Client: The target is a heavy-metal-associated domain-containing protein from Eubacteriales.

Target sequence: MKRILKVHGMKCEGCSEAIEKALEKFDEIDVVTANFASGHVDIESKEEFDLAKAKKAIEDLGYEVEDYEGVE

Starting minibinder: SLARRQRIKQLQRELKSDFRGLARKFGLSAHATQIGREYIRKIMFSAMKGDKRTVLNYFRLFRETVSLYMNGEARRELRRILDKFRRKLIEVLN

The predicted pose of the binder on its target:
């Protein structure tokens, strides 16, 4: 299942990597890619994964997250 | 299986790390770096599905596309990294 979060404040590759590392800790997430140029974070996960956990992890790093329903 | 899935996730982290190291060492543009990161995503998603043919194809495309942004030394290092992870990932999928 693919979902996309829009994240504000992601300014560089280091920011993208930090977000990816934080999200990779969730067992339910298979693949995550953060694109600092677009602000999009692509999450490939099990259907049951609660996206609020991903939001909180990103917000704890100091970024603002919009809810954005991904396209398949 | 659970073990296979976890091994693929570990290889994803390792490949991302090695590619980031290459990008920093040779001053790869943000654009080229992001292209490579998107290919890593495609490779790993295909690996999670067990699709060996698509995995191999994305490794080839990764090398061909990102090489356009690099000199010969960087290209050799990219090939070395990609060959290493291609072998490891295909072994996991066998």
């Amino acid at each position: 299942m693919k979902r996309i979060l829009k994240v504000h404040g992601m300014k560089c590759e280091g920011c993208s990597e930090a977000i990816e590392k934080a999200l990779e800790k969730f067992d339910e997430i298979d693949v995550v890619t953060a694109n600092f140029a677009s602000g999009h974070v692509d999450i490939e996960s099990k259907e049951e994964f609660d996206l609020a956990k991903a939001k909180k992890a990103i917000e704890d790093l100091g970024y603002e997250v919009e809810d954005y329903e991904g396209v398949e | 299986s659970l073990a296979r899935r976890q091994r693929i996730k570990q290889l994803q982290r390792e490949l991302k790390s090695d590619f980031r190291g290459l990008a920093r060492k040779f001053g790869l543009s943000a654009h080229a770096t992001q292209i490579g990161r998107e290919y890593i995503r495609k490779i790993m998603f295909s690996a999670m599905k067990g699709d060996k043919r698509t995995v191999l194809n994305y490794f080839r495309l990764f090398r061909e596309t990102v090489s356009l942004y690099m000199n010969g030394e960087a290209r050799r290092e990219l090939r070395r990294i990609l060959d290493k992870f291609r072998r490891k990932l295909i072994e996991v999928l066998n």

Consultant: However believable they seem, the structures and binding effects here are computed, not measured.

Client: What happens with aspartate in place of the binder's Arg41, on helix 2? The arginine lies against target Val31 and Thr33, near Lys2, and forms salt bridges with Asp42 and Glu44.

Consultant: Predicted affinity is lower, and no reliable binding pose emerges. Aspartate is probably repelled by those two acidic residues. The starting design remains the current lead.

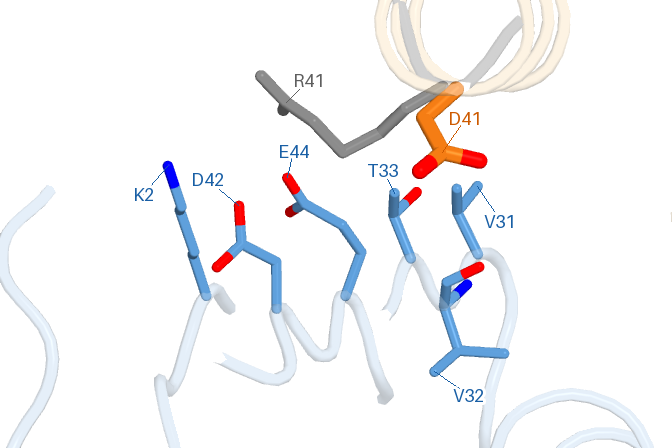
Aspartate (orange) in place of Arg41 (gray), with target residues including Asp42 and Glu44 in blue. Only one of the repeated predictions is pictured each time, with dashes for its possible hydrogen bonds; the description keeps to bonds found in a majority of the models.

Client: And aspartate in place of Arg5, on helix 1? That arginine pairs with target Asp30 and hydrogen-bonds to the Asp27 backbone, close to Lys46.

Consultant: This candidate ranks worse and cannot be placed with confidence. Reversing the charge likely turns attraction to target Asp30 into repulsion.

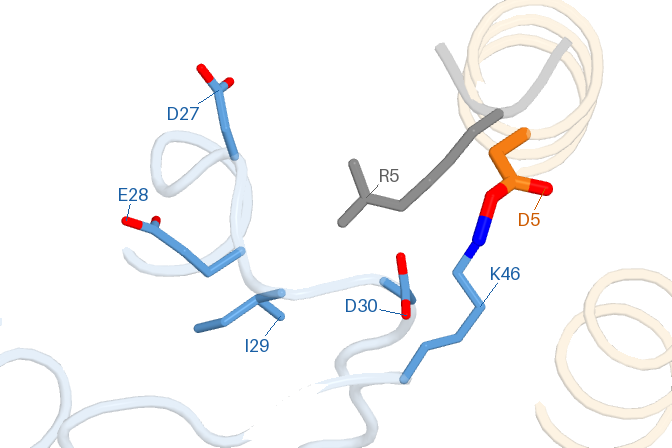
Aspartate in place of Arg5, near target Asp27, Asp30 and Lys46.

Client: Arg37, on helix 2, forms a salt bridge with target Glu20 and a hydrogen bond to the Ala34 backbone. How does methionine fare in its place?

Consultant: It ranks better and becomes the current lead. Met37 rests against target Thr33. Binder Gln12, Arg13 and Lys16 gain contacts with target Val32, Glu24 and Glu20, respectively, while binder Arg20 loses its salt bridge to target Glu17. A flexible, nonpolar side chain may let helix 1 settle more snugly.

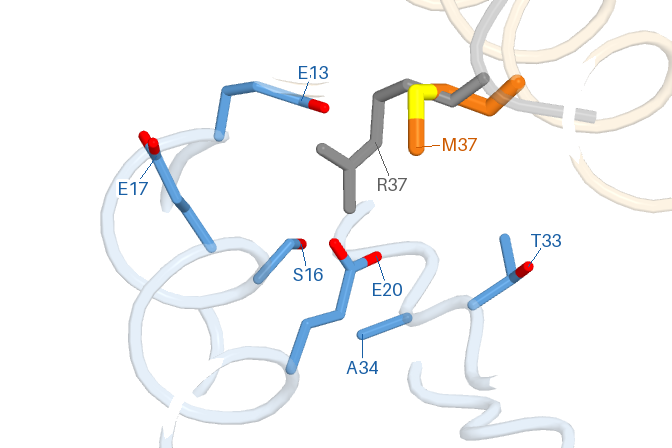
Methionine in place of Arg37, with target Glu20, Thr33 and Ala34.

Client: What about phenylalanine in place of Lys9 and glutamate in place of Arg20, both on helix 1? The lysine hydrogen-bonds to the target backbone at Phe26 and Ile29; the arginine touches target Glu17 and pairs with Glu13 and Glu20.

Consultant: Predicted affinity is far lower, with no dependable pose. Phenylalanine's side chain cannot donate hydrogen bonds, and glutamate faces an acidic patch, so either could be responsible.

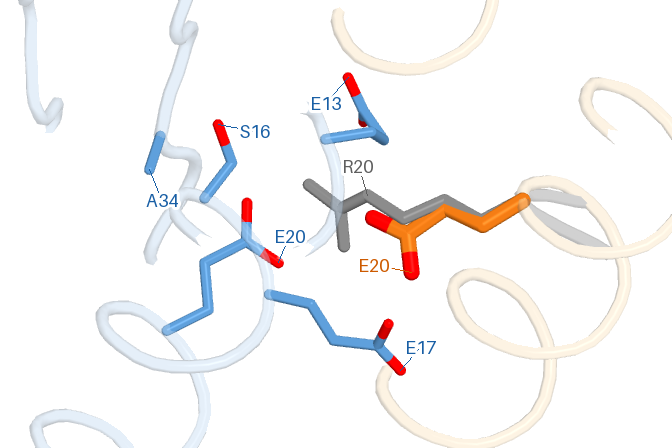
Glutamate in place of Arg20, near target Glu13, Glu17 and Glu20.

Client: Also on helix 1, consider arginine in place of Gln12 and glutamine in place of Arg13. Gln12 touches target Val31 and hydrogen-bonds to the Asp30 and Val32 backbone, while binder Arg13 leans on target Glu24.

Consultant: The pair underperforms badly in silico, leaving the binding geometry uncertain. Arginine may be too long to reproduce glutamine's backbone bonds, though neither mutation is assessed alone.

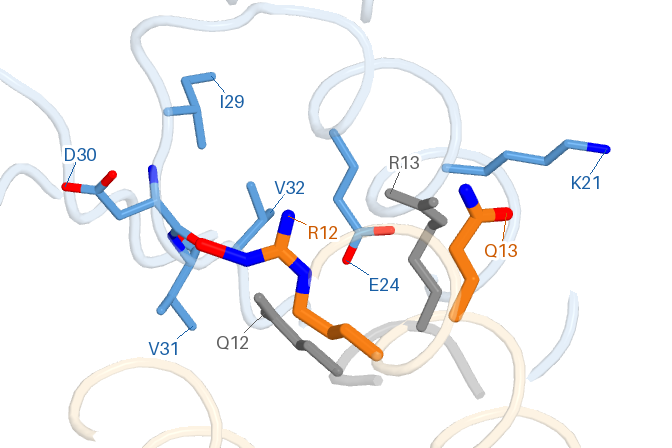
Arginine in place of Gln12 and glutamine in place of Arg13, with target Glu24, Asp30 and Val32.

Client: How about leucine in place of Phe45 and glycine in place of Thr54? Phe45, on helix 2, touches target Glu44; Thr54, on the binder's helix 3, has no persistent target contact.

Consultant: This candidate ranks far better, and both mutations join Met37 in the current lead. Leu45 touches target Val31 as well as Glu44, whereas Gly54 stays off the interface. Leucine may fit better than the ring, but glycine could also contribute.

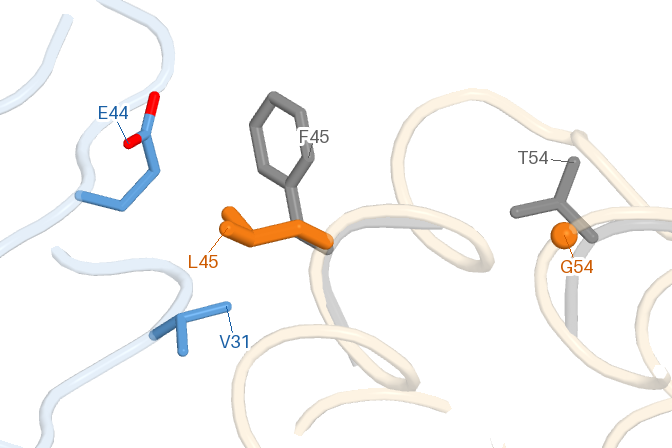
Leucine in place of Phe45 and glycine in place of Thr54, with target Val31 and Glu44.

Client: And isoleucine in place of Lys16? This helix 1 lysine bridges target Glu20 and Glu24 and hydrogen-bonds to the Val32 backbone.

Consultant: That is predicted to impair binding severely, and no convincing complex forms. Isoleucine lacks the charged amino group behind those interactions, which likely explains the drop.

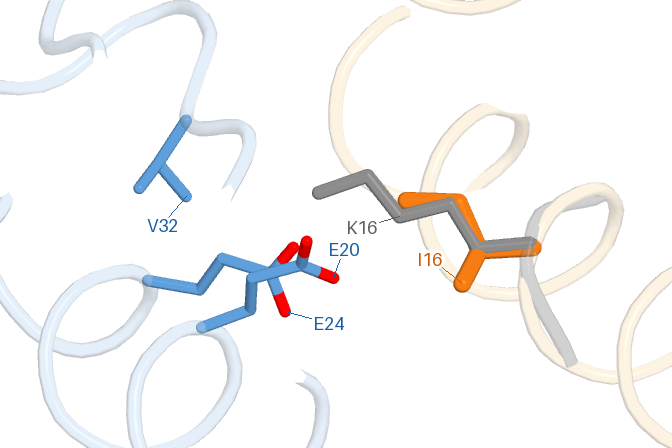
Isoleucine in place of Lys16, with target Glu20, Glu24 and Val32.

Client: Gln34, on helix 2, sits against target Asn35. What does glutamate do in its place?

Consultant: It ranks far worse, despite keeping that contact and adding a hydrogen bond to the same residue. The contacts don't explain this; extra negative charge may be costly near such an acidic target.

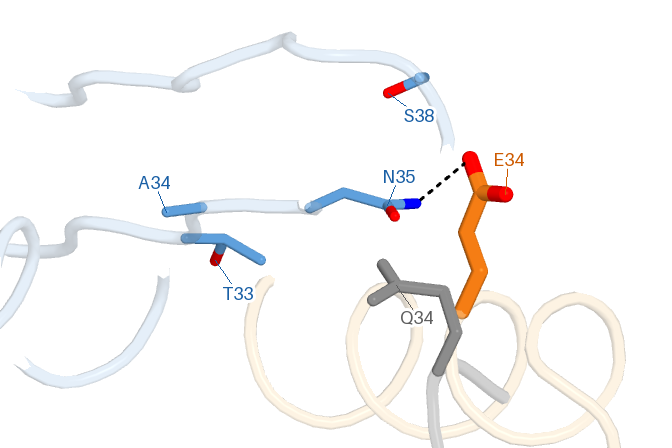
Glutamate in place of Gln34, beside target Asn35.

Client: Take glutamate in place of Met37 with valine in place of Leu45. The methionine now only grazes target Glu13, Glu20 and Thr33, and the leucine meets target Val31 and Glu44.

Consultant: Together they are predicted to be very harmful, and the pose is unresolved. Glutamate may be repelled by the nearby acids, or valine may fall short of leucine's contacts.

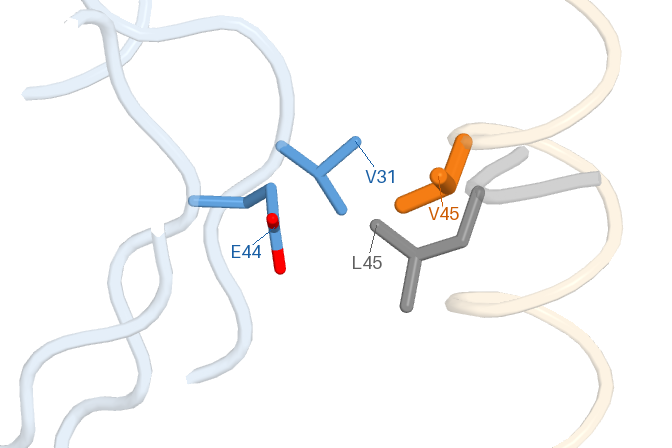
Valine in place of Leu45, with target Val31 and Glu44.

Client: What of histidine in place of Thr33 on the binder's helix 2, where threonine touches target Glu13?

Consultant: Predicted affinity is about the same, so the current lead keeps threonine. Histidine reaches target Phe36 as well as Glu13. Binder Arg41 gains packing against target Asp42, while binder Lys9 loses its bond to target Phe26. These changes may cancel out.

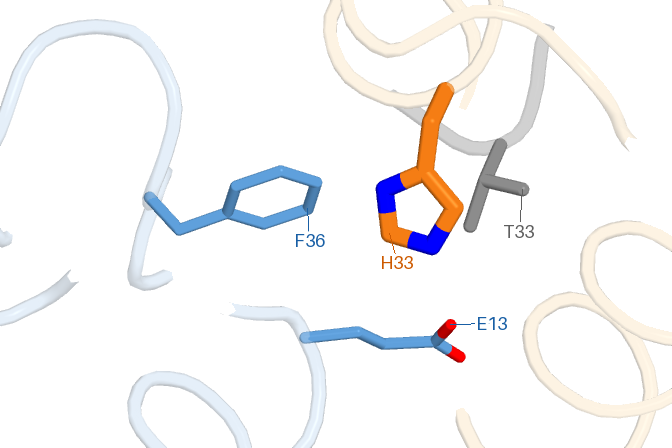
Histidine in place of binder Thr33, with target Glu13 and Phe36.

Client: And lysine in place of that same Thr33, next to target Glu13?

Consultant: It underperforms by a wide margin in silico. Lysine forms a salt bridge with that glutamate, and binder Arg20 gains a bond to the target's Ala34 backbone. However, binder Ala30, Gln34 and Arg41 lose their packing against target Phe36, Asn35 and Thr33. The new ion pair may pull helix 2 out of position.

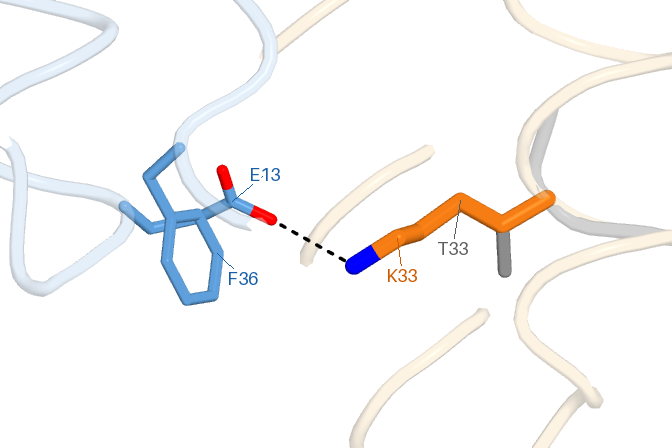
Lysine in place of binder Thr33, with target Glu13 and Phe36.

Client: What about serine in place of Arg20, which sits among target Glu13, Glu17 and Glu20?

Consultant: Predicted affinity is much lower, without a trustworthy pose. Short, neutral serine presumably can neither reach those glutamates nor offset their charge.

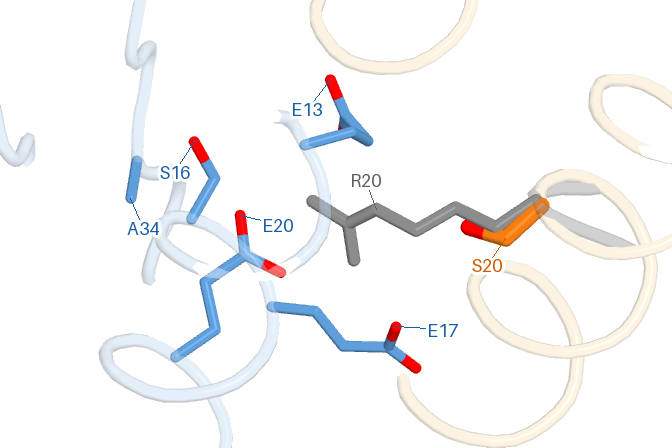
Serine in place of Arg20, near target Glu13, Glu17 and Glu20.

Client: Ala30, on helix 2, touches target Phe36. How does phenylalanine do in its place?

Consultant: It is predicted to impair binding. The ring contacts target Phe36 and Ala37, but binder Gln34 and Arg41 lose their packing against target Asn35 and Thr33. Its bulk may prop the helix away from the surface.

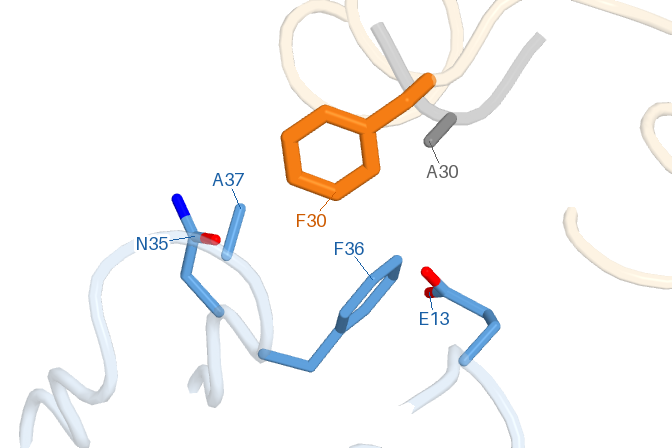
Phenylalanine in place of Ala30, with target Phe36 and Ala37.

Client: Consider glutamate in place of Lys9 and histidine in place of Arg20. The lysine now touches target Asp30 and bonds to the backbone at Phe26, Asp27 and Ile29; the arginine still pairs with target Glu13 and Glu20.

Consultant: This candidate ranks far worse, with no clear binding mode. Both mutations remove positive charge facing acidic residues, a likely cause, although their shares cannot be separated.

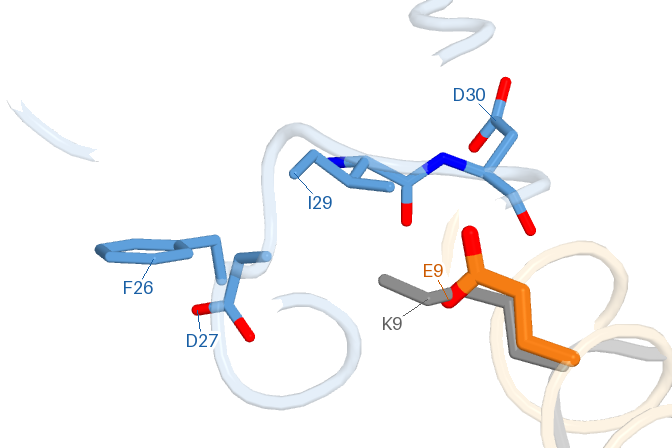
Glutamate in place of Lys9, with target Phe26, Asp27, Ile29 and Asp30.

Client: And tyrosine in place of Gln34, beside target Asn35, plus lysine in place of Leu45, beside target Val31 and Glu44?

Consultant: The combination is predicted to be very harmful. Tyr34 still touches target Asn35, and binder Arg41 gains a salt bridge to target Glu44. Lys45 touches that glutamate but misses target Val31. Lost nonpolar packing could matter, as could tyrosine's bulk.

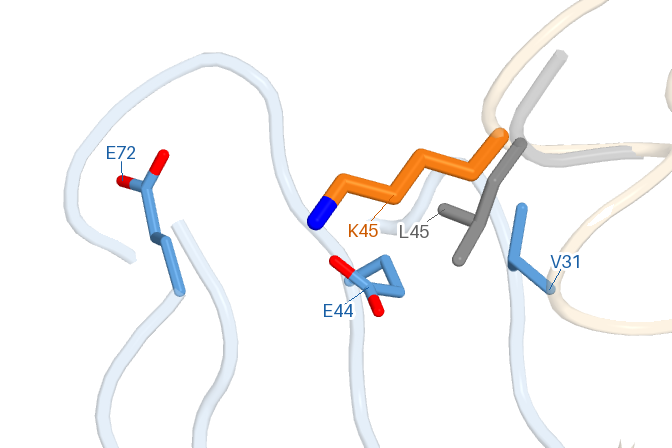
Lysine in place of Leu45, with target Val31, Glu44 and Glu72.

Client: What happens with glutamine in place of Met37, given methionine's light contact with target Glu13, Glu20 and Thr33?

Consultant: It underperforms in silico. Glutamine just brushes target Thr33. Binder Arg41 loses its packing against that threonine and its salt bridge to target Asp42, and binder Lys9 loses its bond to target Asp27. A nonpolar residue here seems to seat the surrounding interface better.

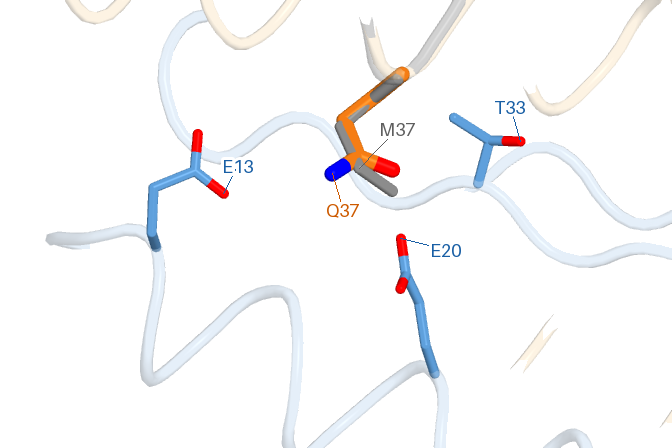
Glutamine in place of Met37, with target Glu13, Glu20 and Thr33.

Client: How about phenylalanine in place of Arg41? In the current lead, the arginine lies on target Val31 and Thr33 and pairs with Asp42, close to Lys2.

Consultant: Predicted affinity is far higher, making this the current lead. The ring spreads over target Lys2, Val31, Thr33, Asp42, Ile43 and Glu44. Binder Met37 settles onto target Thr33, binder Arg20 bonds to the target's Ala34 backbone, and binder Glu38 no longer crowds target Asp42. Broad packing and reduced charge repulsion probably outweigh the losses: the salt bridge, Lys9's bond to target Phe26 and Leu45's contact with target Val31.

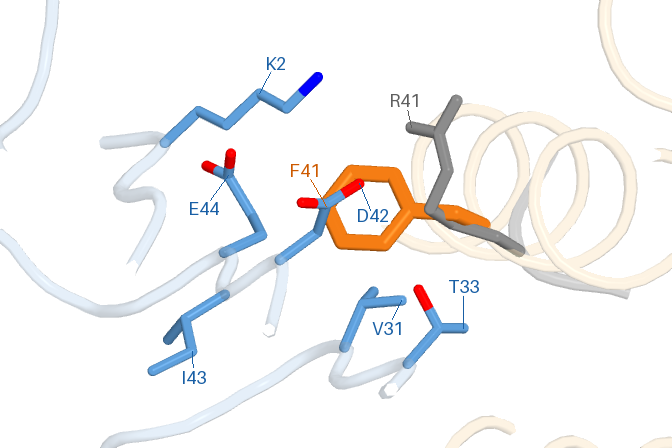
Phenylalanine in place of Arg41, with target Lys2, Val31, Thr33, Asp42, Ile43 and Glu44.

Client: Which candidate ranks best overall?

Consultant: The one combining Met37, Phe41, Leu45 and Gly54. It ranks far better than the start and has a confidently predicted interface.

Its sequence is: SLARRQRIKQLQRELKSDFRGLARKFGLSAHATQIGMEYIFKIMLSAMKGDKRGVLNYFRLFRETVSLYMNGEARRELRRILDKFRRKLIEVLN

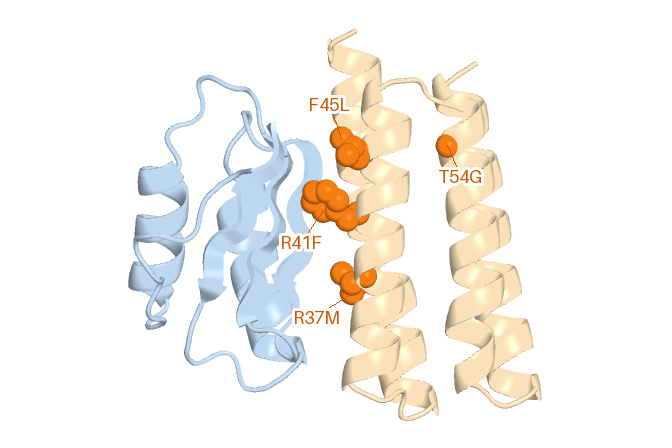
The whole complex, with the target pale blue, the binder pale orange and side chains that differ from the start as orange spheres.

Client: So what does this target want from a binder?

Consultant: On helix 1, the predictions favor long, positive side chains: Arg5 for target Asp27 and Asp30, Lys16 for target Glu20 and Glu24, and Arg20 for target Glu13, Glu17 and Glu20. Binder Lys9 and Gln12 hydrogen-bond to the target backbone and look worth keeping, though that evidence comes from paired mutations.

On helix 2, they favor nonpolar packing against the target's strands: an aromatic ring at 41, methionine at 37 and probably leucine at 45, whose gain comes together with Gly54. They also prefer small alanine at 30, neutral glutamine at 34, and threonine or histidine at 33.

They disfavor adding acidic residues to the binding face, stripping positive charge from helix 1, and gaining a local contact at the expense of neighboring packing, as with phenylalanine at 30 or lysine at 33.